Target, a DUF2622 domain-containing protein from unclassified Cupriavidus: MQYLVRVTIHNGTGEEYAALHKQMEAISFHRYVRDGSTGKYSVLPDATYIGERAEDGGSIRDAVSRIAATCAPAKAAPEVFVTLSSGTWWSGLRQAA

Starting antibody Fv, with heavy (HC) and light (LC) chains each numbered sequentially: VH: EVQLVESGGGLVQPGGSLRLSCAASEFTVSSYYMSWVRQAPGKGLEWVSVILRSGSTHYADSVKGRFTISRDSSKNTLYLQMNSLRAEDTAVYYCARLNSSESLEYWGQGTLVTVSS VL: DIQMTQPPSPLFASVGDRVTITCRASQSVFDYLAWYQQKPGKAPKLLIYKADSLESGVPSRFSGSGSETEFTLTISSLQPDDFATYYCQQHLAYPLTFGQGTKVEIK

All structures and binding changes here are computational predictions, not experimental observations.

## Candidate 1: LC Y32F

The LC Y32F variant is predicted to keep about the affinity of the starting design, which remains the template (the best design so far). In CDR-L1, Tyr32 hydrogen-bonds to target Glu55. Phe gives up that bond but lies against target Arg53, Glu55 and Ser59. LC Lys50 gains polar contacts with target Asp56 and Ser59, while LC Ala93 and Tyr94 let go of target Ala26, so gains and losses may cancel.

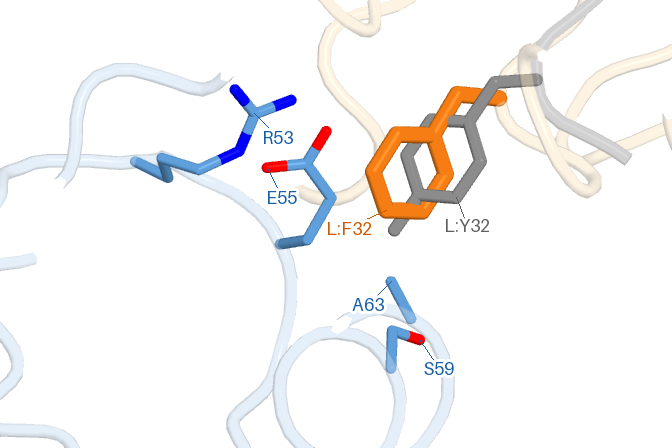
LC Y32F, with the old side chain in gray, the new one in orange, and target Arg53, Glu55, Ser59 and Ala63 in blue. Here and below, any dashes link polar atoms that lie close in one sampled model; the description keeps to bonds found in a majority of the models.

## Candidate 2: HC L52S/LC Y32K

Evaluated HC L52S/LC Y32K: this binder is predicted to bind far more weakly than the template. HC Leu52 normally rests against target Glu52, and LC Tyr32 against target Glu55. The candidate has no reliable pose, so its new contacts are unknown. Losing both packing surfaces may be too costly, but neither swap can be blamed individually.

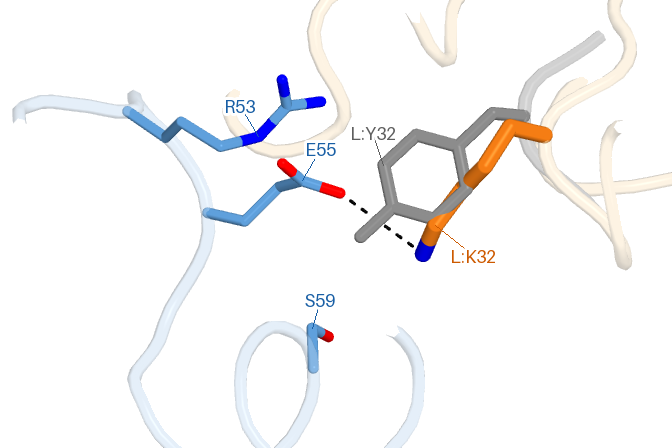
LC Y32K with target Arg53, Glu55 and Ser59.

## Candidate 3: HC Y33I

So, HC Y33I versus the template: they are predicted to bind about the same. Tyr33 in CDR-H1 covers target Glu52, Arg53 and Ala54, hydrogen-bonding to the glutamate and to the backbone of the other residues. Ile only grazes target Ala54. The tyrosine's contacts, taken together, apparently bring little net benefit.

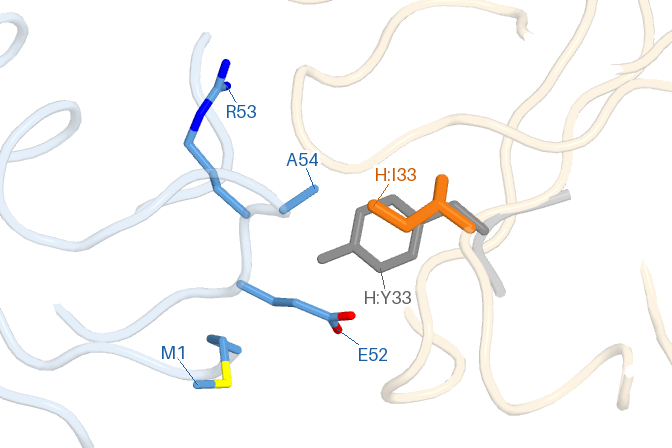
HC Y33I with target Met1, Glu52, Arg53 and Ala54.

## Candidate 4: HC Y33F

Flag on HC Y33F: predicted affinity gain. Phe keeps a ring against target Glu52, Arg53 and Ala54 without the hydrogen bonds, and HC Glu102 now leans on target Arg53. Plausibly the ring helps, while the hydroxyl costs more to pull out of water than its bonds repay. That would also explain why Ile, which removes both, breaks even. This candidate becomes the template.

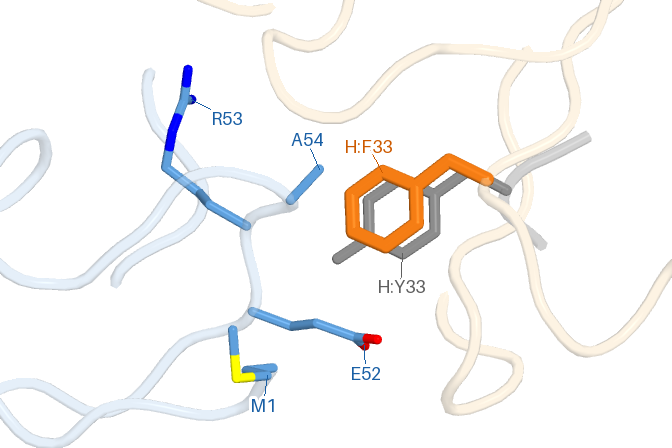
HC Y33F beside target Met1, Glu52, Arg53 and Ala54.

## Candidate 5: HC F33R/E102S

The HC F33R/E102S variant is predicted to lose a great deal of affinity. In the template, Glu102 in CDR-H3 forms a salt bridge with target Arg53 and hydrogen-bonds to the backbone of target Ala54, while HC Phe33 covers the same stretch. No dependable pose emerges for the candidate. Removing the ring and the acid while adding positive charge near a target arginine is a likely cause.

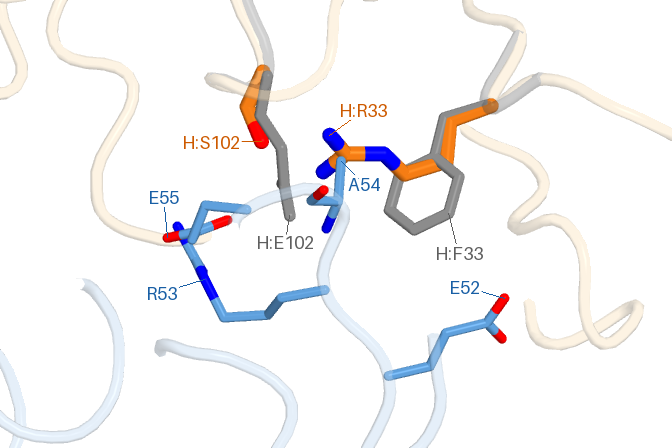
HC F33R/E102S laid onto the template's pose, with target Glu52, Arg53, Ala54 and Glu55.

## Candidate 6: LC F30Y/L92P

Evaluated LC F30Y/L92P: this binder is expected to bind about as strongly as the template. LC Phe30 sits on target helix residues Ala63, Arg66 and Ile67. Of these, Tyr keeps only Ile67, and it hydrogen-bonds to target Gln23. LC Pro92 retains leucine's contact with target Ile27 and touches target Arg53, but its backbone bond moves from that arginine to target Ser28. LC Lys50 also pairs with target Glu55. The rearrangement looks like an even trade.

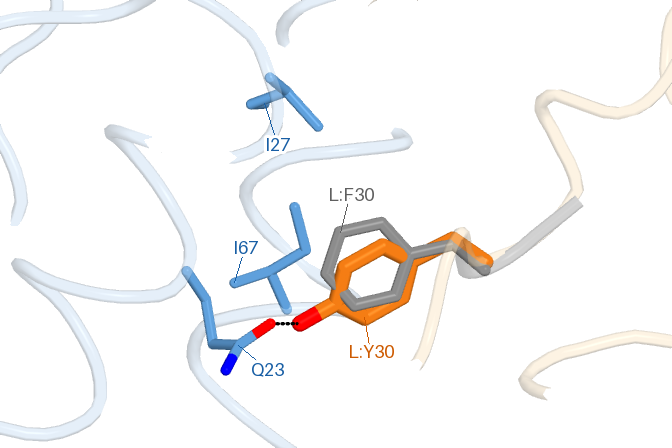
LC F30Y with target Gln23, Ile27 and Ile67, the old binder laid onto the new pose.

## Candidate 7: LC Q27S/Y94Q

So, LC Q27S/Y94Q versus the template: modelled binding is about equal. LC Gln27 only brushes target Gln23, and Ser makes no lasting contact. In CDR-L3, Gln94 keeps the main-chain hydrogen bond to target Ala26 and adds a bond to target Ser28. The backbone at this position may matter more than the aromatic ring.

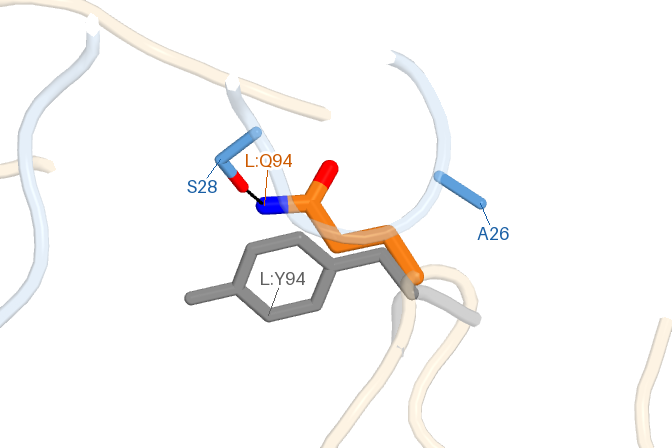
LC Y94Q with target Ala26 and Ser28.

## Candidate 8: HC L52P/R53N

Flag on HC L52P/R53N: little predicted change in affinity. In CDR-H2, Pro52 touches target Glu52 as Leu does, and Asn53 keeps the backbone hydrogen bond to the same glutamate. Because HC Arg53 makes that bond through its main chain, its charge is probably dispensable.

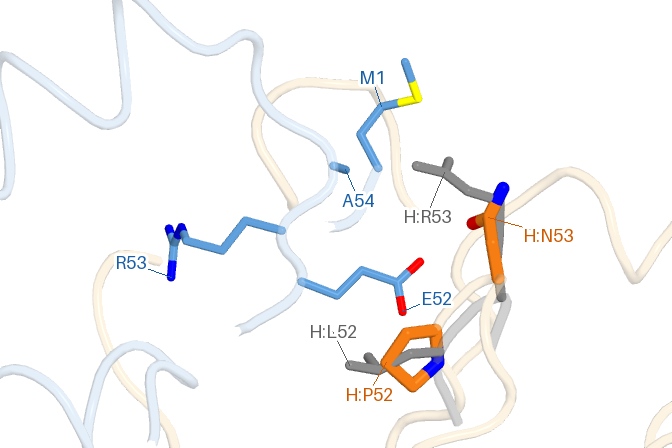
HC L52P/R53N with target Met1, Glu52, Arg53 and Ala54.

## Candidate 9: HC F33Y/LC Y94P

The HC F33Y/LC Y94P variant is expected to lose much of the template's affinity. It cannot be placed reliably on the target. HC F33Y merely restores the starting residue, so suspicion falls mainly on the proline. LC Tyr94 bonds backbone to backbone with target Ala26, and proline, which has no amide hydrogen and restricts loop shape, could break that link.

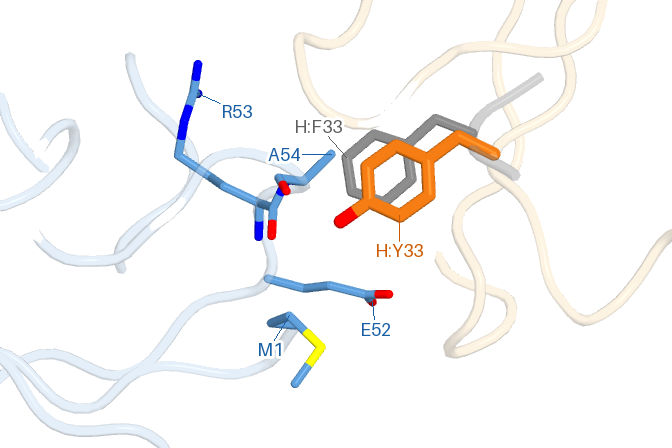
HC F33Y with target Met1, Glu52, Arg53 and Ala54.

## Candidate 10: LC L92W

Evaluated LC L92W: computed binding is about as strong as the template's. Like Leu, Trp in this CDR-L3 position touches target Ile27 and bonds through its backbone to target Arg53. The larger ring also reaches target Ala63 and Ile67. This hydrophobic patch seems to accept extra bulk without rewarding it.

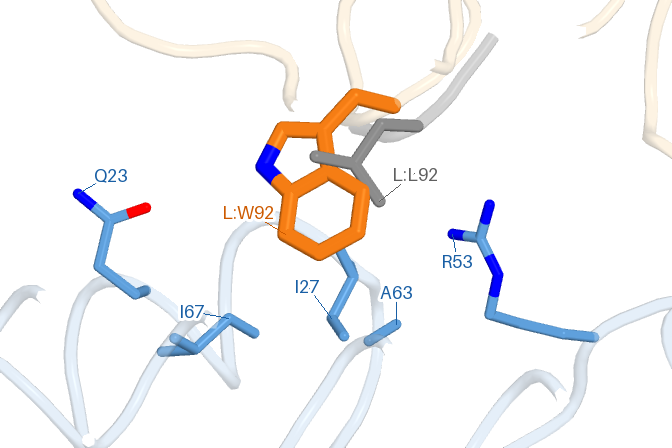
LC L92W with target Gln23, Ile27, Arg53, Ala63 and Ile67.

## Candidate 11: LC L96Q

So, LC L96Q versus the template: the variant is predicted to bind tighter. Neither Leu nor Gln at this CDR-L3 position makes steady contact with the target, and elsewhere HC Glu102 loses its packing against target Arg53. The contacts do not explain the gain, though an indirect effect on loop shape or chain pairing is possible. The swap joins HC Y33F in the template.

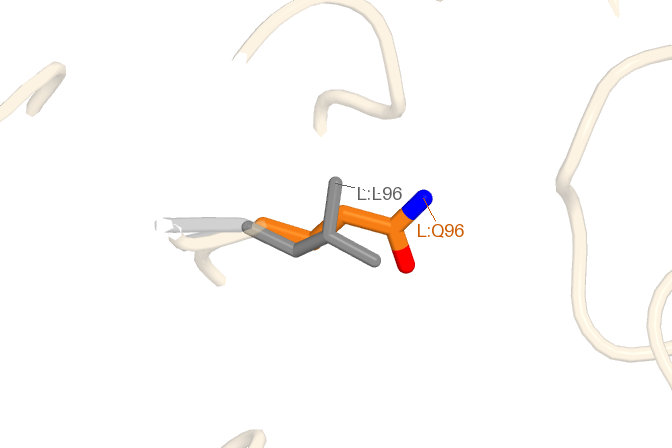
LC L96Q, with no target residue near enough to draw.

## Candidate 12: HC L52A/S54T

Flag on HC L52A/S54T: predicted to be roughly a no-op for affinity. HC Ala52 still touches target Glu52 despite its smaller size. HC Thr54 preserves serine's backbone and hydroxyl bonds to that glutamate and adds some packing, while HC His58 loses its bond to target Ser28. The retained hold on the glutamate may be why little changes.

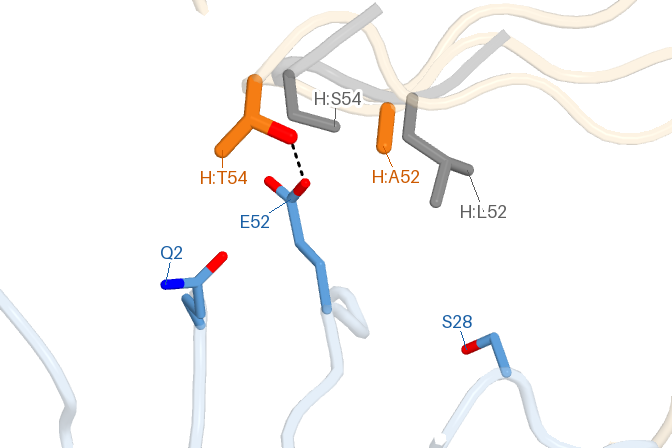
HC L52A/S54T with target Gln2, Ser28 and Glu52.

## Candidate 13: HC S54R/S100W

The HC S54R/S100W variant is predicted to stay near the template's affinity. HC Arg54 trades serine's side-chain bond to target Glu52 for a bond to target Gln2. It keeps its backbone bond to the glutamate, although HC Arg53 loses its own. In CDR-H3, Trp100 retains the main-chain bond to target Glu55 and adds packing there. Both sites may tolerate bulk because their backbone bonds survive.

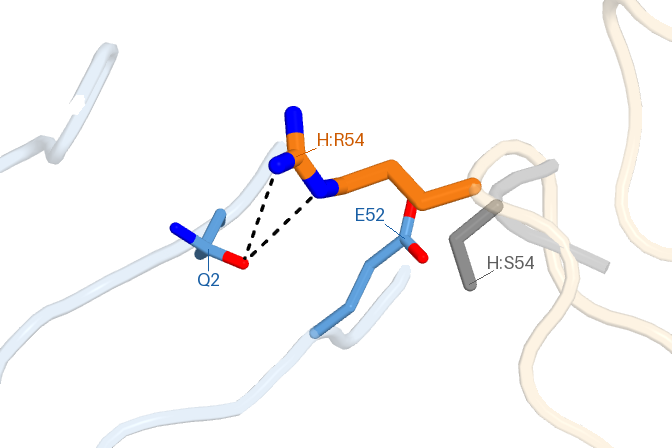
HC S54R with target Gln2 and Glu52.

## Candidate 14: LC F30Y

Evaluated LC F30Y alone: this binder is predicted to roughly match the template. Tyr stays on target Arg66 and Ile67 but leaves Ala63, and LC Asp31 gains a salt bridge to that arginine. Meanwhile HC His58, LC His91 and LC Ala93 lose contacts with target Ser28, Arg53 and Ala26, respectively, which may offset the new charge pair.

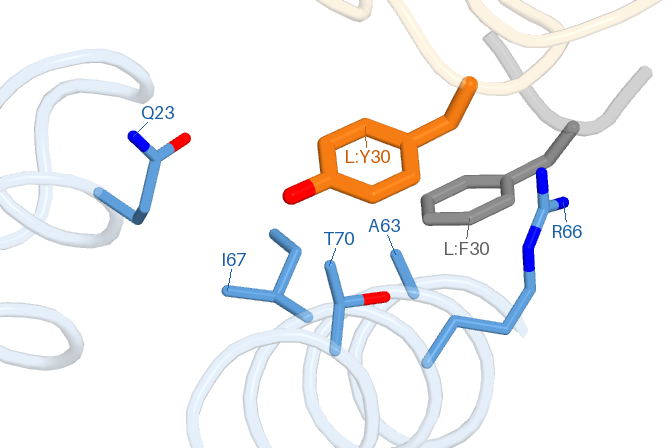
LC F30Y with target Gln23, Ala63, Arg66, Ile67 and Thr70.

## Candidate 15: HC S54F

So, HC S54F versus the template: they are expected to bind about equally. Phe loses serine's hydroxyl bond to target Glu52, keeps the backbone bond, and spreads over target Met1, Gln2 and Glu52. Either the added packing compensates or the hydroxyl contributes little.

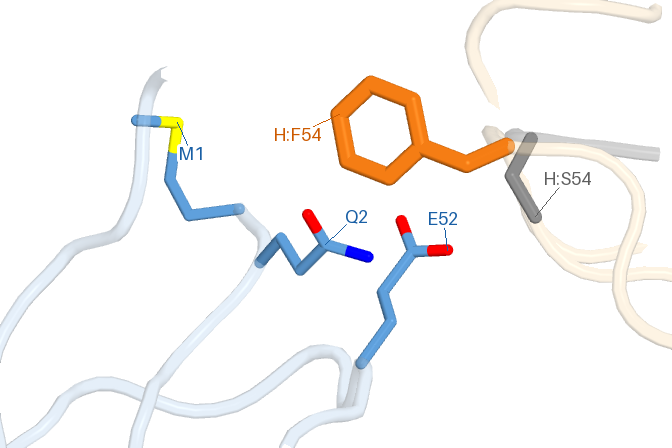
HC S54F with target Met1, Gln2 and Glu52.

## Candidate 16: HC L52F/LC F30M

Flag on HC L52F/LC F30M: a gain in computed affinity. HC Phe52 keeps leucine's contact with target Glu52 and extends to target Ser28. LC Met30 covers target Ala63, Arg66 and Ile67, as Phe does. HC Glu102 regains its packing against target Arg53, while LC His91 loses its backbone bond to that arginine and LC Tyr94 lifts off target Ser28. The larger ring may fill space better, or flexible methionine may fit the helix better, but neither swap is tested alone. Both enter the template.

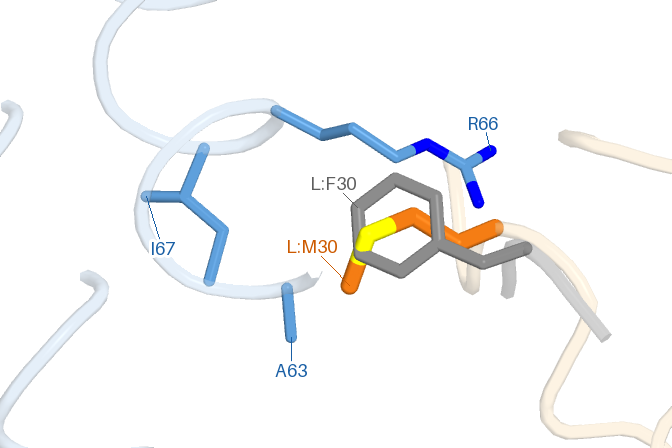
LC F30M with target Ala63, Arg66 and Ile67.

## Candidate 17: HC R53K

The HC R53K variant is expected to keep roughly the template's affinity. Lys preserves arginine's positive charge and its backbone hydrogen bond to target Glu52. As with Asn earlier, the side chain seems secondary to the main-chain contact.

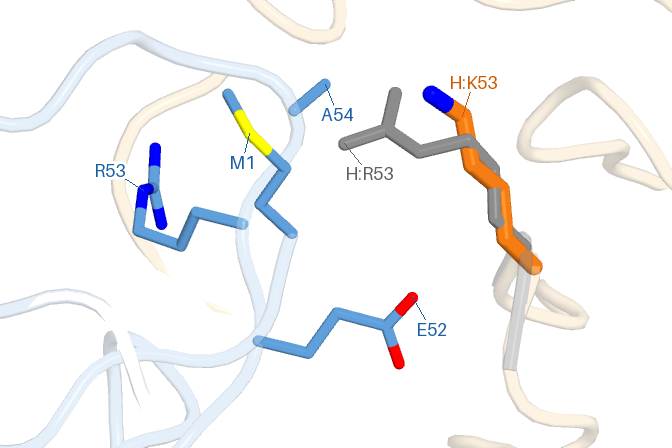
HC R53K with target Met1, Glu52, Arg53 and Ala54.

## Candidate 18: HC H58N/S103A

Evaluated HC H58N/S103A: this binder is predicted to bind more strongly than the template. His58 in CDR-H2 hydrogen-bonds to target Ser28, whereas Asn has no persistent target contact. Neither does Ser or Ala at position 103 in CDR-H3. The contacts leave the gain unexplained, and it cannot be assigned to either swap. Both are carried forward.

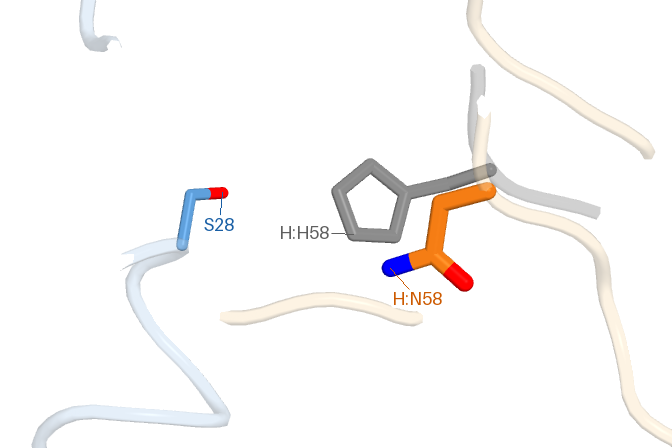
HC H58N with target Ser28.

## Resulting design

Candidate 18 is the best overall, with predicted binding far stronger than that of the starting design. It carries HC Y33F/L52F/H58N/S103A and LC F30M/L96Q, and its interface is modelled with confidence.

Final sequence: VH: EVQLVESGGGLVQPGGSLRLSCAASEFTVSSYFMSWVRQAPGKGLEWVSVIFRSGSTNYADSVKGRFTISRDSSKNTLYLQMNSLRAEDTAVYYCARLNSSEALEYWGQGTLVTVSS VL: DIQMTQPPSPLFASVGDRVTITCRASQSVMDYLAWYQQKPGKAPKLLIYKADSLESGVPSRFSGSGSETEFTLTISSLQPDDFATYYCQQHLAYPQTFGQGTKVEIK

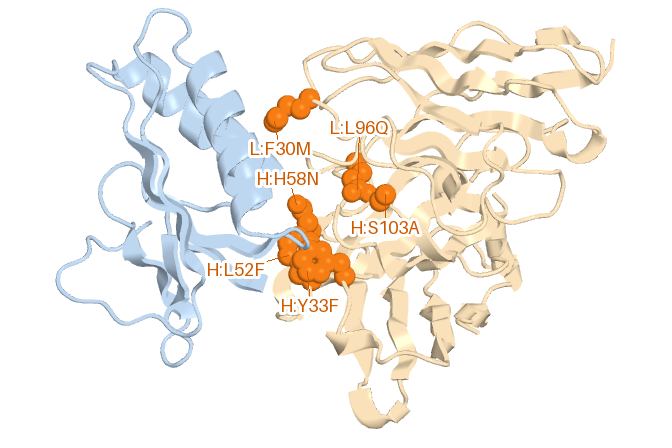
The whole final complex, with the target in pale blue, the binder in pale orange and side chains that differ from the start as orange spheres.

## What this target wants

The predictions favor a binder that holds the target's Glu52 to Glu55 stretch through packing and backbone hydrogen bonds. The clearest preference is at HC 33, where the nonpolar ring of Phe outperforms Tyr and Ile. HC 53, 54 and 100 bond through their backbones and tolerate varied side chains. An acid at HC 102 complements target Arg53, and either Tyr or Phe at LC 32 covers target Glu55.

Against the target's helices, the favored design puts hydrophobic side chains at LC 30 and 92, pairs framework LC Glu68 with target Arg66, and bonds the LC 94 backbone to target Ala26. LC Met30 is favored together with HC Phe52. Positions without steady target contact also deserve attention, since LC Gln96 and the HC Asn58/Ala103 pair improve predicted binding, whereas extra contacts from bulky residues at HC 54, HC 100 or LC 92 do not.

The predictions argue against proline at LC 94, and against the pairs HC L52S/LC Y32K and HC F33R/E102S, each of which replaces an interface ring with a positive charge while cutting another contact residue down to serine.